# Minibinder changes against a phage tail tube protein

The target was a phage tail tube protein from Bacillota. Its binding site combined one face of a helix with neighboring strands and loops, offering nonpolar side chains and exposed backbone.

Target sequence: MIKINGVTIPSPSSYQVNLQDINRVERNANGNTIIERIATKRKIDMSWNYLSQSDLAIVLQAISGVFFNVEYVDPQDGSLKTGTFYSGDRKAGALDYQDGVMRWKDSGFSISER

Starting design, a helical minibinder of 83 residues: GFEEKWEEEEKKMEKSLKKPAKQFLKLLKKLKKKGKKSKSELKEMAKEFMKPFRLFAKAGLPPEIAEELISELEKKIEEVLNS

Backbone model:
């Protein structure tokens, strides 16, 4: 579903592609607000209910560079998109240990389009 | 200012990492007290926990701060295993 620099990422349990408008806002001589759309950028928020130790390492290594290429499916139209992204917020989550198995609960990552 | 924003992001990242570190130390202490896992088994669990922990610390913190956090946790783990 999601590839970062060609590496397939473990499927997230929650996945959102958000649009972020970058605008210039001014007032004209009449006092009216003028809005100019400069750009529209994507932000992808991902989270996992549980990740194994090795799967978490895969995700962390994939987003370790300053910029990285992302191939993803846009949920609005089902089309495959690509772009250059950088890492935003990182959430390690909490340690979970059940039946002798150690996992990371509620890990989450945000990545933003360049 | 800008320096205050930077320090706030570092503190948030540090706090995010300290929670699972404390949880792991508590888990180690609990398992050692139960006596059902050998020291070798507990060492292996610690090695597996430290893999993603190091990656998080190095990705989110300045290198010197990350190494201090990693070293501090490794020391505390050894204290638990040898207690």
């Amino acid at each position: 579903m999601i590839k970062i620099n060609g590496v397939t990422i473990p499927s997230p349990s929650s996945y959102q592609v958000n649009l972020q408008d970058i605008n210039r806002v001014e007032r004209n001589a009449n006092g009216n607000t003028i809005i100019e759309r400069i750009a529209t950028k994507r932000k992808i928020d991902m989270s996992w209910n549980y990740l194994s130790q090795s799967d978490l390492a895969i995700v962390l290594q994939a987003i370790s560079g300053v910029f990285f290429n992302v191939e993803y499916v846009d949920p609005q139209d089902g089309s495959l998109k690509t772009g250059t992204f950088y890492s935003g917020d990182r959430k390690a989550g909490a340690l979970d240990y059940q039946d002798g198995v150690m996992r990371w609960k509620d890990s989450g990552f945000s990545i933003s389009e360049r | 200012g800008f320096e205050e924003k930077w320090e706030e992001e570092e503190k948030k990242m540090e706090k995010s990492l300290k929670k699972p570190a404390k949880q792991f130390l508590k888990l180690l202490k609990k398992l050692k007290k139960k006596g059902k896992k050998s020291k070798s088994e507990l060492k292996e669990m610690a090695k597996e926990f430290m893999k993603p922990f190091r990656l998080f610390a190095k990705a989110g913190l300045p290198p010197e701060i990350a190494e201090e956090l990693i070293s501090e946790l490794e020391k505390k783990i050894e204290e638990v295993l040898n207690s």

All structures and outcomes here came from prediction, and no affinity was measured.

At the start, binder helix 1 laid P20, Q23, F24, L27 and L31 across the target's strand residues L95, Y97, M102 and W104. Binder helix 2 joined that patch with M45 and F49, while its P52, L55 and F56 met the target helix bearing Q53, L56, A57, L60 and Q61. Each candidate was made from the incumbent, the best design up to that point, and all changes were in the binder.

## Candidate 1: A59Q+G60S

A59Q+G60S, in helix 2, ranked higher than the start and became the incumbent. Binder A59 had rested against target R90. The longer Q59 reached target L60 and S64 and hydrogen-bonded to the L60 backbone, while binder position 60 only grazed R90 before and after. The contacts suggested a larger role for glutamine, though neither change was tested alone.

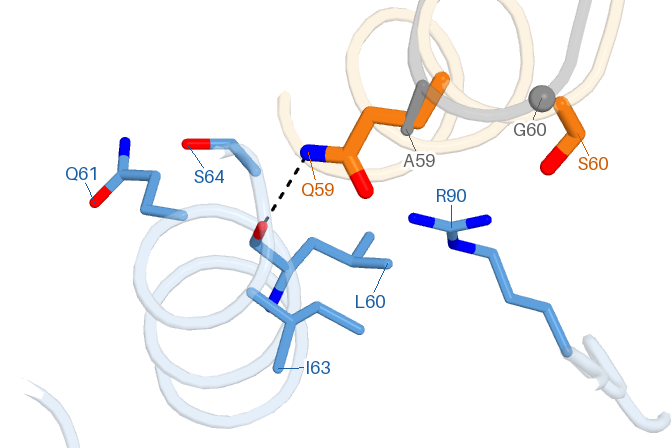
A59Q+G60S near target L60, Q61, I63, S64 and R90, with old side chains in gray, new ones in orange and target residues in blue. Dashes in these pictures mark polar contacts in a single prediction; the text counts only contacts that most of the models share.

## Candidate 2: E14I+K26E+S60G

E14I+K26E+S60G ranked level with the incumbent and was not kept. Positions 14 and 26, in binder helix 1, had no lasting target contact in either form. Restoring glycine removed a faint touch on target R90, suggesting that binder S60 mattered little. Hydrogen bonds appeared from binder S16 to target A92 and from the binder's E48 backbone to target Q53, without net benefit.

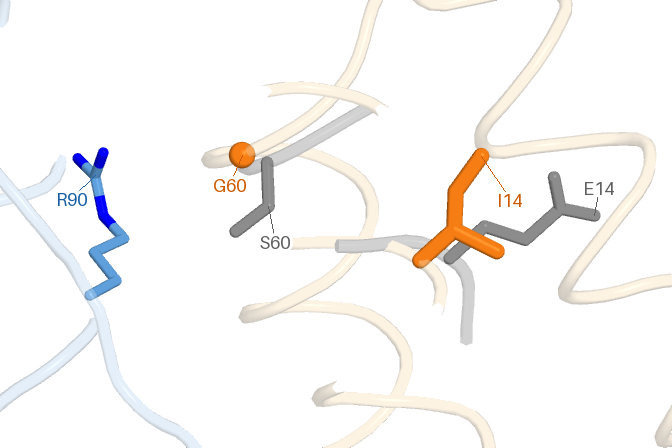
S60G and E14I, shown with target R90.

## Candidate 3: K18E+Q59L

K18E+Q59L was computed to be neutral, so the incumbent stayed. Binder position 18 remained off the interface. Leucine at 59 gave up the hydrogen bond to target L60 but still lay against L60 and S64, and it added packing and a backbone hydrogen bond to target R90. Filling this space may have mattered more than having an amide there.

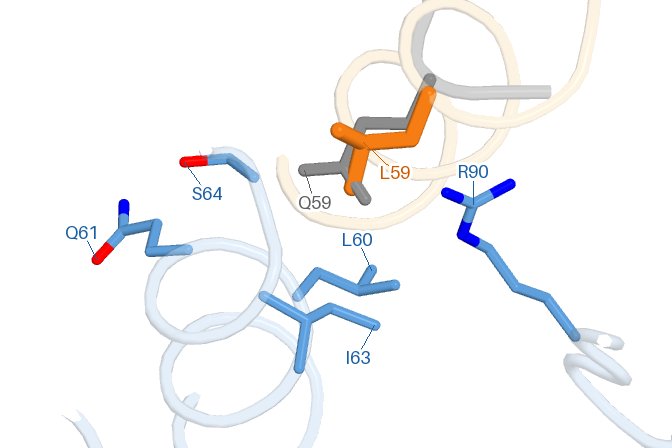
Q59L beside target L60, Q61, I63, S64 and R90.

## Candidate 4: S16Q

S16Q, in helix 1, outperformed the incumbent in silico and was carried forward. The incumbent's serine had no stable partner, whereas glutamine hydrogen-bonded to the backbone of target A92. The longer side chain probably reached this loop more easily, although serine had formed such a bond in candidate 2 with no overall gain.

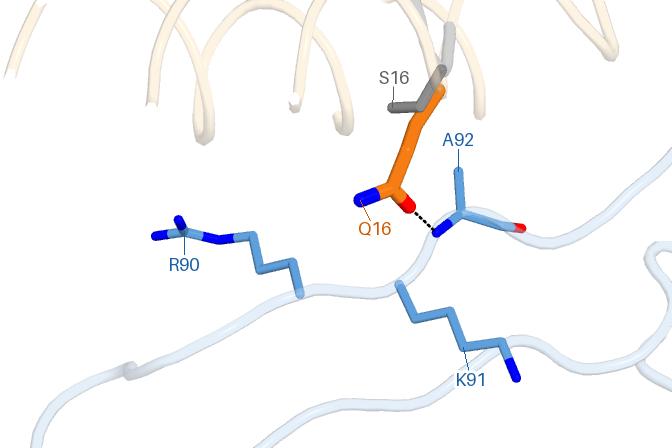
S16Q next to target R90, K91 and A92.

## Candidate 5: Q16Y+P20S+L27M

Q16Y+P20S+L27M, all in helix 1, ranked far lower and was discarded. Tyrosine leaned on target A92 and shifted the hydrogen bond to the G93 backbone. Binder P20 had sat against target W104, which the small, polar serine hardly reached. Methionine kept leucine's contacts with target Y97 and M102. Binder Q23 also lost target L95, and binder P52 lost W104. Poorer coverage of the nonpolar strand patch was a plausible cause, but no single change could be blamed.

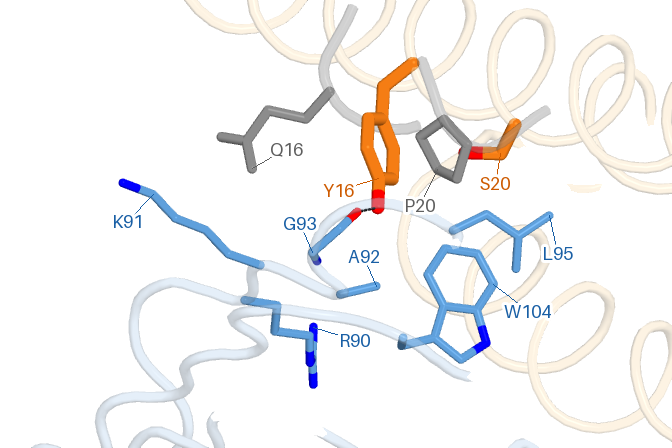
Q16Y and P20S with target R90, K91, A92, G93, L95 and W104.

## Candidate 6: K19A+L31I+P52F

K19A+L31I+P52F was expected to reduce affinity sharply and was rejected. Alanine lost lysine's glancing contact with target G93 and A94, while isoleucine still met target Y97. Phenylalanine in helix 2 retained proline's target partners, Q53, L56 and W104, and added L60 and A92. However, binder Q16, M45 and F49 lost their contacts with target A92, M102 and L95, respectively. The bulky ring may have unsettled the surrounding fit, though its effect was not isolated.

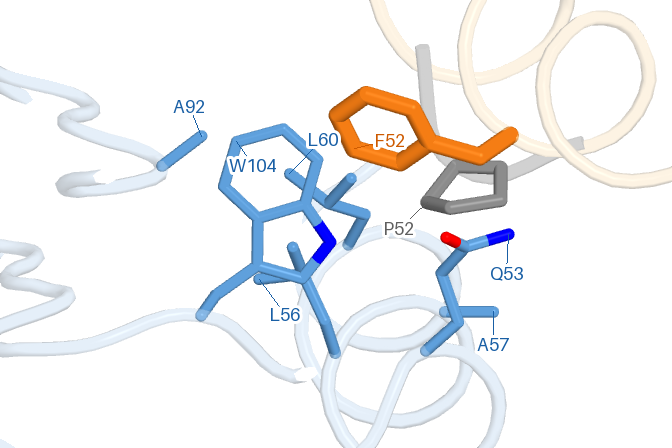
P52F among target Q53, L56, A57, L60, A92 and W104.

## Candidate 7: F56M

On its own, F56M underperformed in silico and was dropped. Phenylalanine had extended from binder helix 2 toward the target's helix and strands, touching L56, L60, R90, A92 and F109. Methionine no longer reached target L56, and binder Q16 lost its hydrogen bond to A92. A slim, flexible chain seemed to fill this largely nonpolar pocket less well than a ring.

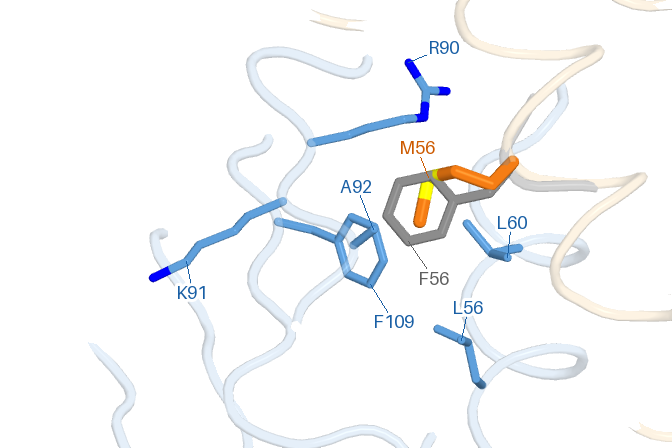
F56M with target L56, L60, R90, K91, A92 and F109.

## Candidate 8: Q16E+F56M+K58R

Q16E+F56M+K58R was computed to be unfavorable, leaving the incumbent in place. Methionine again missed target L56, and binder position 58 had no lasting contact as either residue. Glutamate lost the bond to the target's A92 backbone, perhaps because a carboxylate cannot donate a hydrogen bond as an amide can. Since F56M had already ranked lower alone, any added cost of Q16E was uncertain.

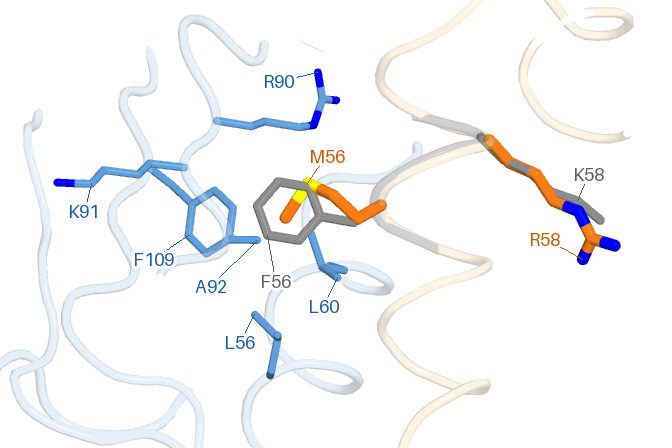
F56M and K58R, shown with target L56, L60, R90, K91, A92 and F109.

## Candidate 9: K51V

K51V, in helix 2, left the ranking essentially unchanged and was not adopted. Lysine and valine each only brushed target A57, as might be expected of a tolerant edge position. Elsewhere, binder M13 gained target R90 and binder F56 gained W104, while binder L27 and M45 slipped off target M102.

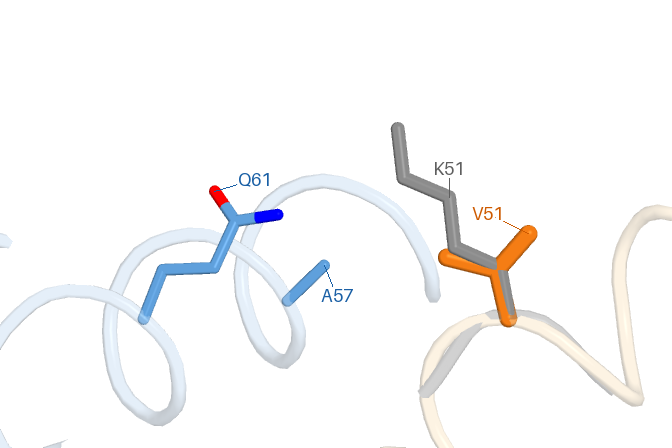
K51V near target A57 and Q61.

## Candidate 10: Q16D+L27F+F53V

Q16D+L27F+F53V underperformed severely in silico and was set aside. The binder could not be placed reliably on the target, so its new contacts could not explain the result. In the incumbent, Q16 had bonded to target A92, L27 had covered target Y97 and M102, and F53 had skimmed target W104. A shorter, charged side chain at 16, extra bulk at 27 or reduced bulk at 53 could each have contributed.

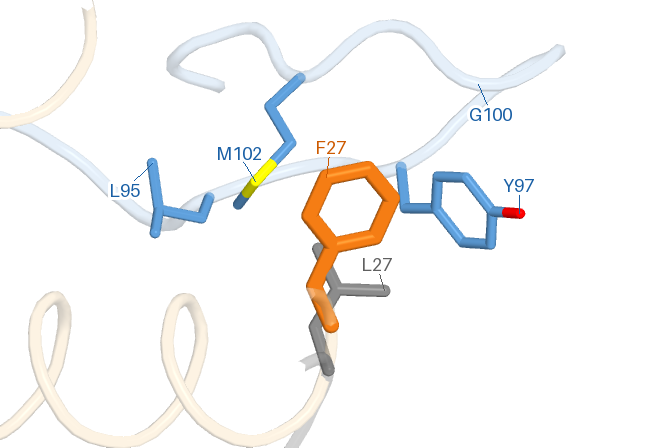
L27F with target L95, Y97, G100 and M102.

## Candidate 11: F24L+L55M+F56W

F24L+L55M+F56W was expected to enhance affinity, and the candidate became the incumbent. In helix 1, leucine at 24 held on to target L95 but gave up M102. In helix 2, methionine at 55 preserved the contacts with target A57, L60 and Q61. Tryptophan kept all of the target partners of binder F56 and added K91 and W104, while binder M13 settled against target R90. Fuller occupation of the pocket by a larger ring would fit the setback with F56M, but the gain belonged to the three changes together.

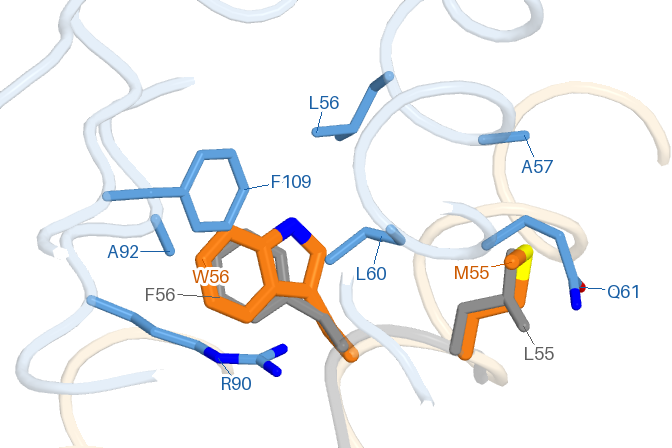
F56W and L55M among target L56, A57, L60, Q61, R90, A92 and F109.

## Candidate 12: K11E

The charge reversal K11E was neutral in silico and was not retained. Neither side chain at this helix 1 position engaged the target, which probably explained why the charge made so little difference.

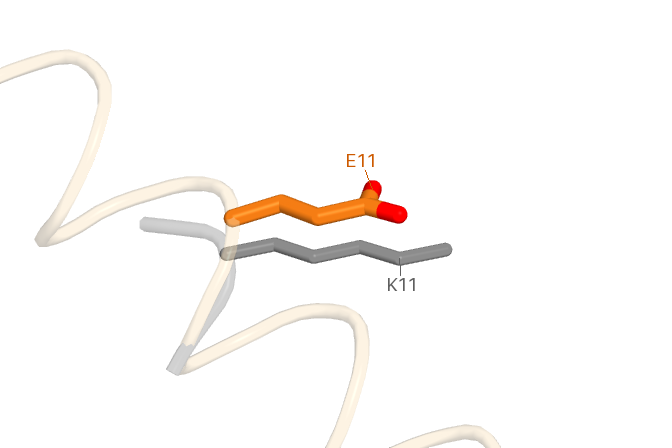
K11E, with no target residue near enough to draw.

## Candidate 13: E8R+K26E+K51V

E8R+K26E+K51V ranked alongside the incumbent, which was kept. Both charge reversals in helix 1 lay outside the interface, and binder position 51 again only grazed target A57. Binder F49 picked up target M102 without an evident advantage.

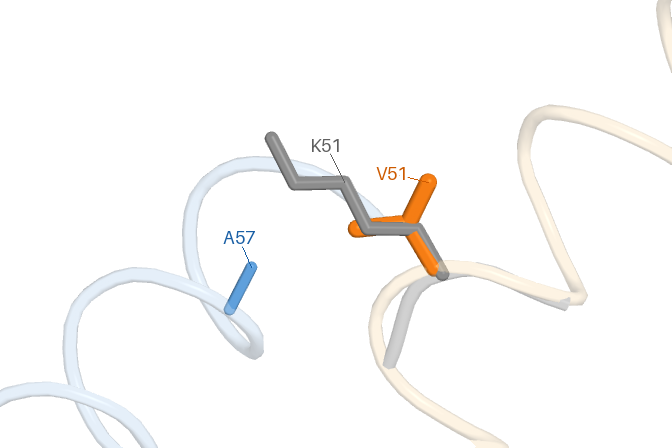
K51V beside target A57.

## Candidate 14: P52A

P52A was computed to be strongly unfavorable and was discarded. Proline had nestled against target Q53, L56 and W104, whereas alanine reached only W104. Binder L27 also lost target M102. Alanine usually suits a helix better, but here proline's compact ring, or the local shape it gave helix 2, apparently matched the target. That reading also fitted the large drop in the candidate containing P52F.

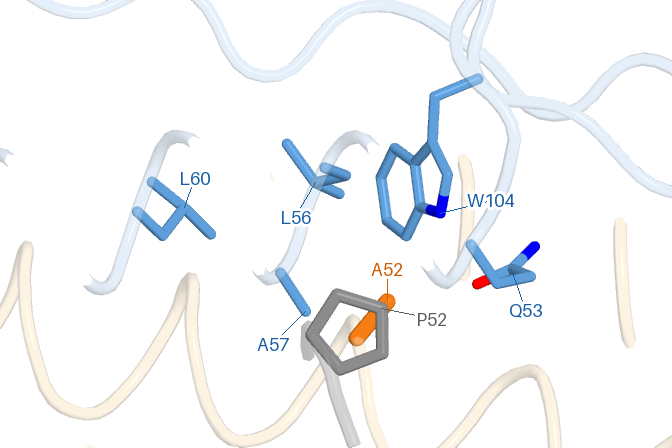
P52A with target Q53, L56, A57, L60 and W104.

## Candidate 15: L27K+K51R+F53W

With L27K+K51R+F53W, the design ranked much lower, and the incumbent stood. Lysine still lay against target Y97 and M102 but brought a charge to a surface that leucine had covered with hydrocarbon. Arginine made firmer contact with target A57, while tryptophan at 53, like phenylalanine, scarcely met target W104. Binder W56 lost target L56 and F109, and binder Q16 lost its bond to A92. Partial burial of a charge or a disturbed fit around the pocket could have been responsible, but the changes were not separated.

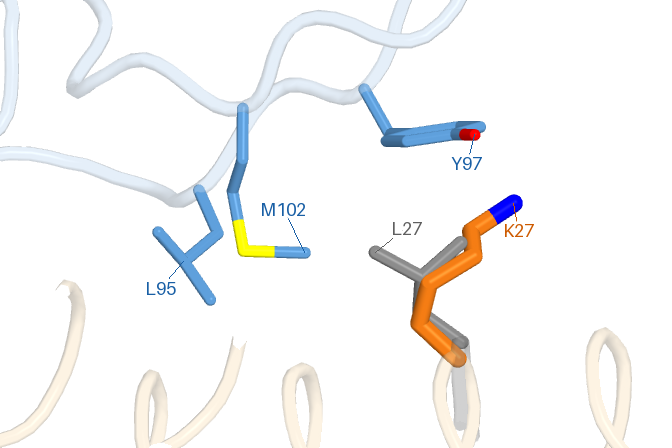
L27K against target L95, Y97 and M102.

## Candidate 16: K75R

K75R made no appreciable difference to the ranking and was left behind. It conserved a positive charge in helix 3, where neither residue contacted the target steadily. Binder M13 lost target R90, suggesting that this contact was dispensable.

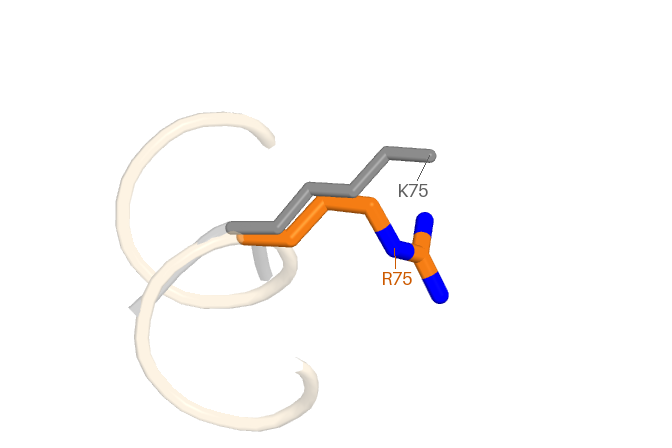
K75R, with no target residue within drawing range.

## Candidate 17: K29R+E44A

Predicted affinity was about the same with K29R+E44A, so neither change was kept. One preserved a charge in helix 1 and the other removed a charge from helix 2. Both positions lacked a persistent target partner before and after.

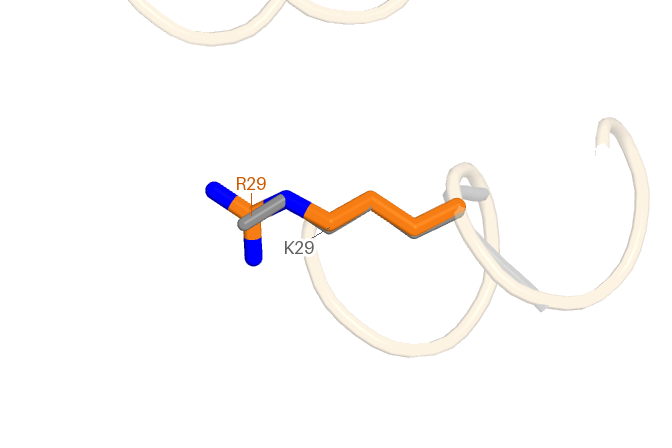
K29R, with no target residue close enough to appear.

## Candidate 18: K19R

K19R, in helix 1, performed on a par with the incumbent in silico and did not replace it. Lysine had lightly touched target G93 and A94, and arginine formed a hydrogen bond to the G93 backbone. At the rim of the site, that bond may have offered little advantage over bonding to water.

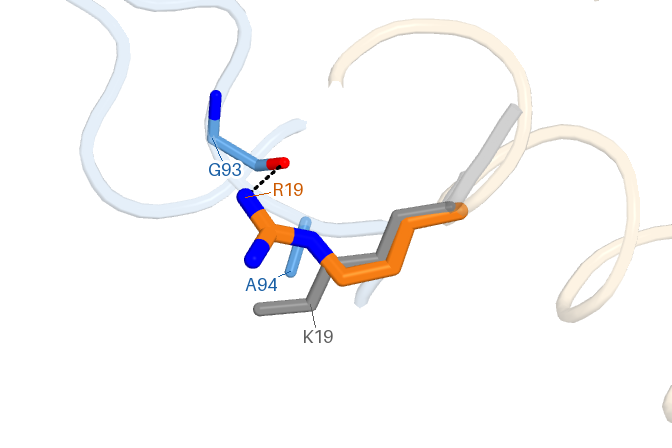
K19R near target G93 and A94.

## Final design: S16Q+F24L+L55M+F56W+A59Q+G60S

Candidate 11, which also carried the changes from candidates 1 and 4, was the best design overall. It ranked far higher than the start, and its interface was predicted with confidence.

Final sequence: GFEEKWEEEEKKMEKQLKKPAKQLLKLLKKLKKKGKKSKSELKEMAKEFMKPFRMWAKQSLPPEIAEELISELEKKIEEVLNS

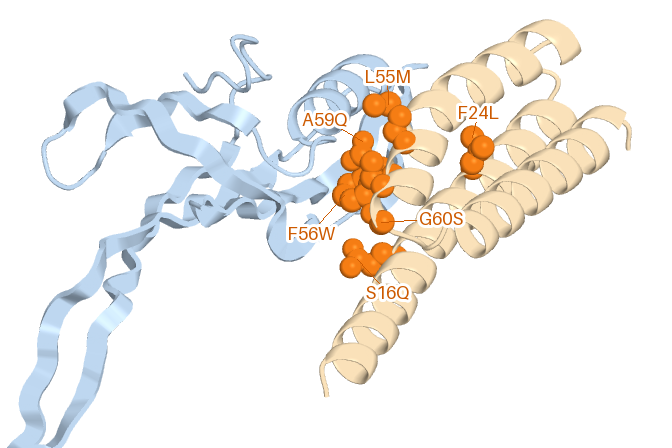
The whole final complex, with the target in pale blue, the binder in pale orange and side chains that differ from the start as orange spheres.

## What the predictions favored

In binder helix 2, the predictions favored proline at 52 against target Q53, L56 and W104, and a large aromatic at 56 in the pocket lined by target L56, L60, A92 and F109. The best design had tryptophan there, introduced together with binder L24 and M55, the latter lying along the target helix. At binder position 59, glutamine and leucine both reached target L60 and S64 and fared similarly.

On the strand side, the favored design covered target L95, Y97, M102 and W104 with the nonpolar binder residues P20, L24, L27, L31, M45 and F49. Binder glutamines 16 and 23 supplied hydrogen bonds to the target backbone at A92 and L95.

The clearest things to avoid were alanine at binder position 52 and methionine at 56, each computed to be unfavorable alone. Phenylalanine at 52, serine at 20, tyrosine or an acidic residue at 16, and replacements of binder L27 or F53 appeared only in lower-ranking combinations, so they remained suspects. Altering charges away from the site or adding a hydrogen bond at its rim brought no predicted gain. Overall, the predictions favored closely fitted nonpolar side chains flanked by neutral hydrogen-bond donors long enough to reach the target backbone.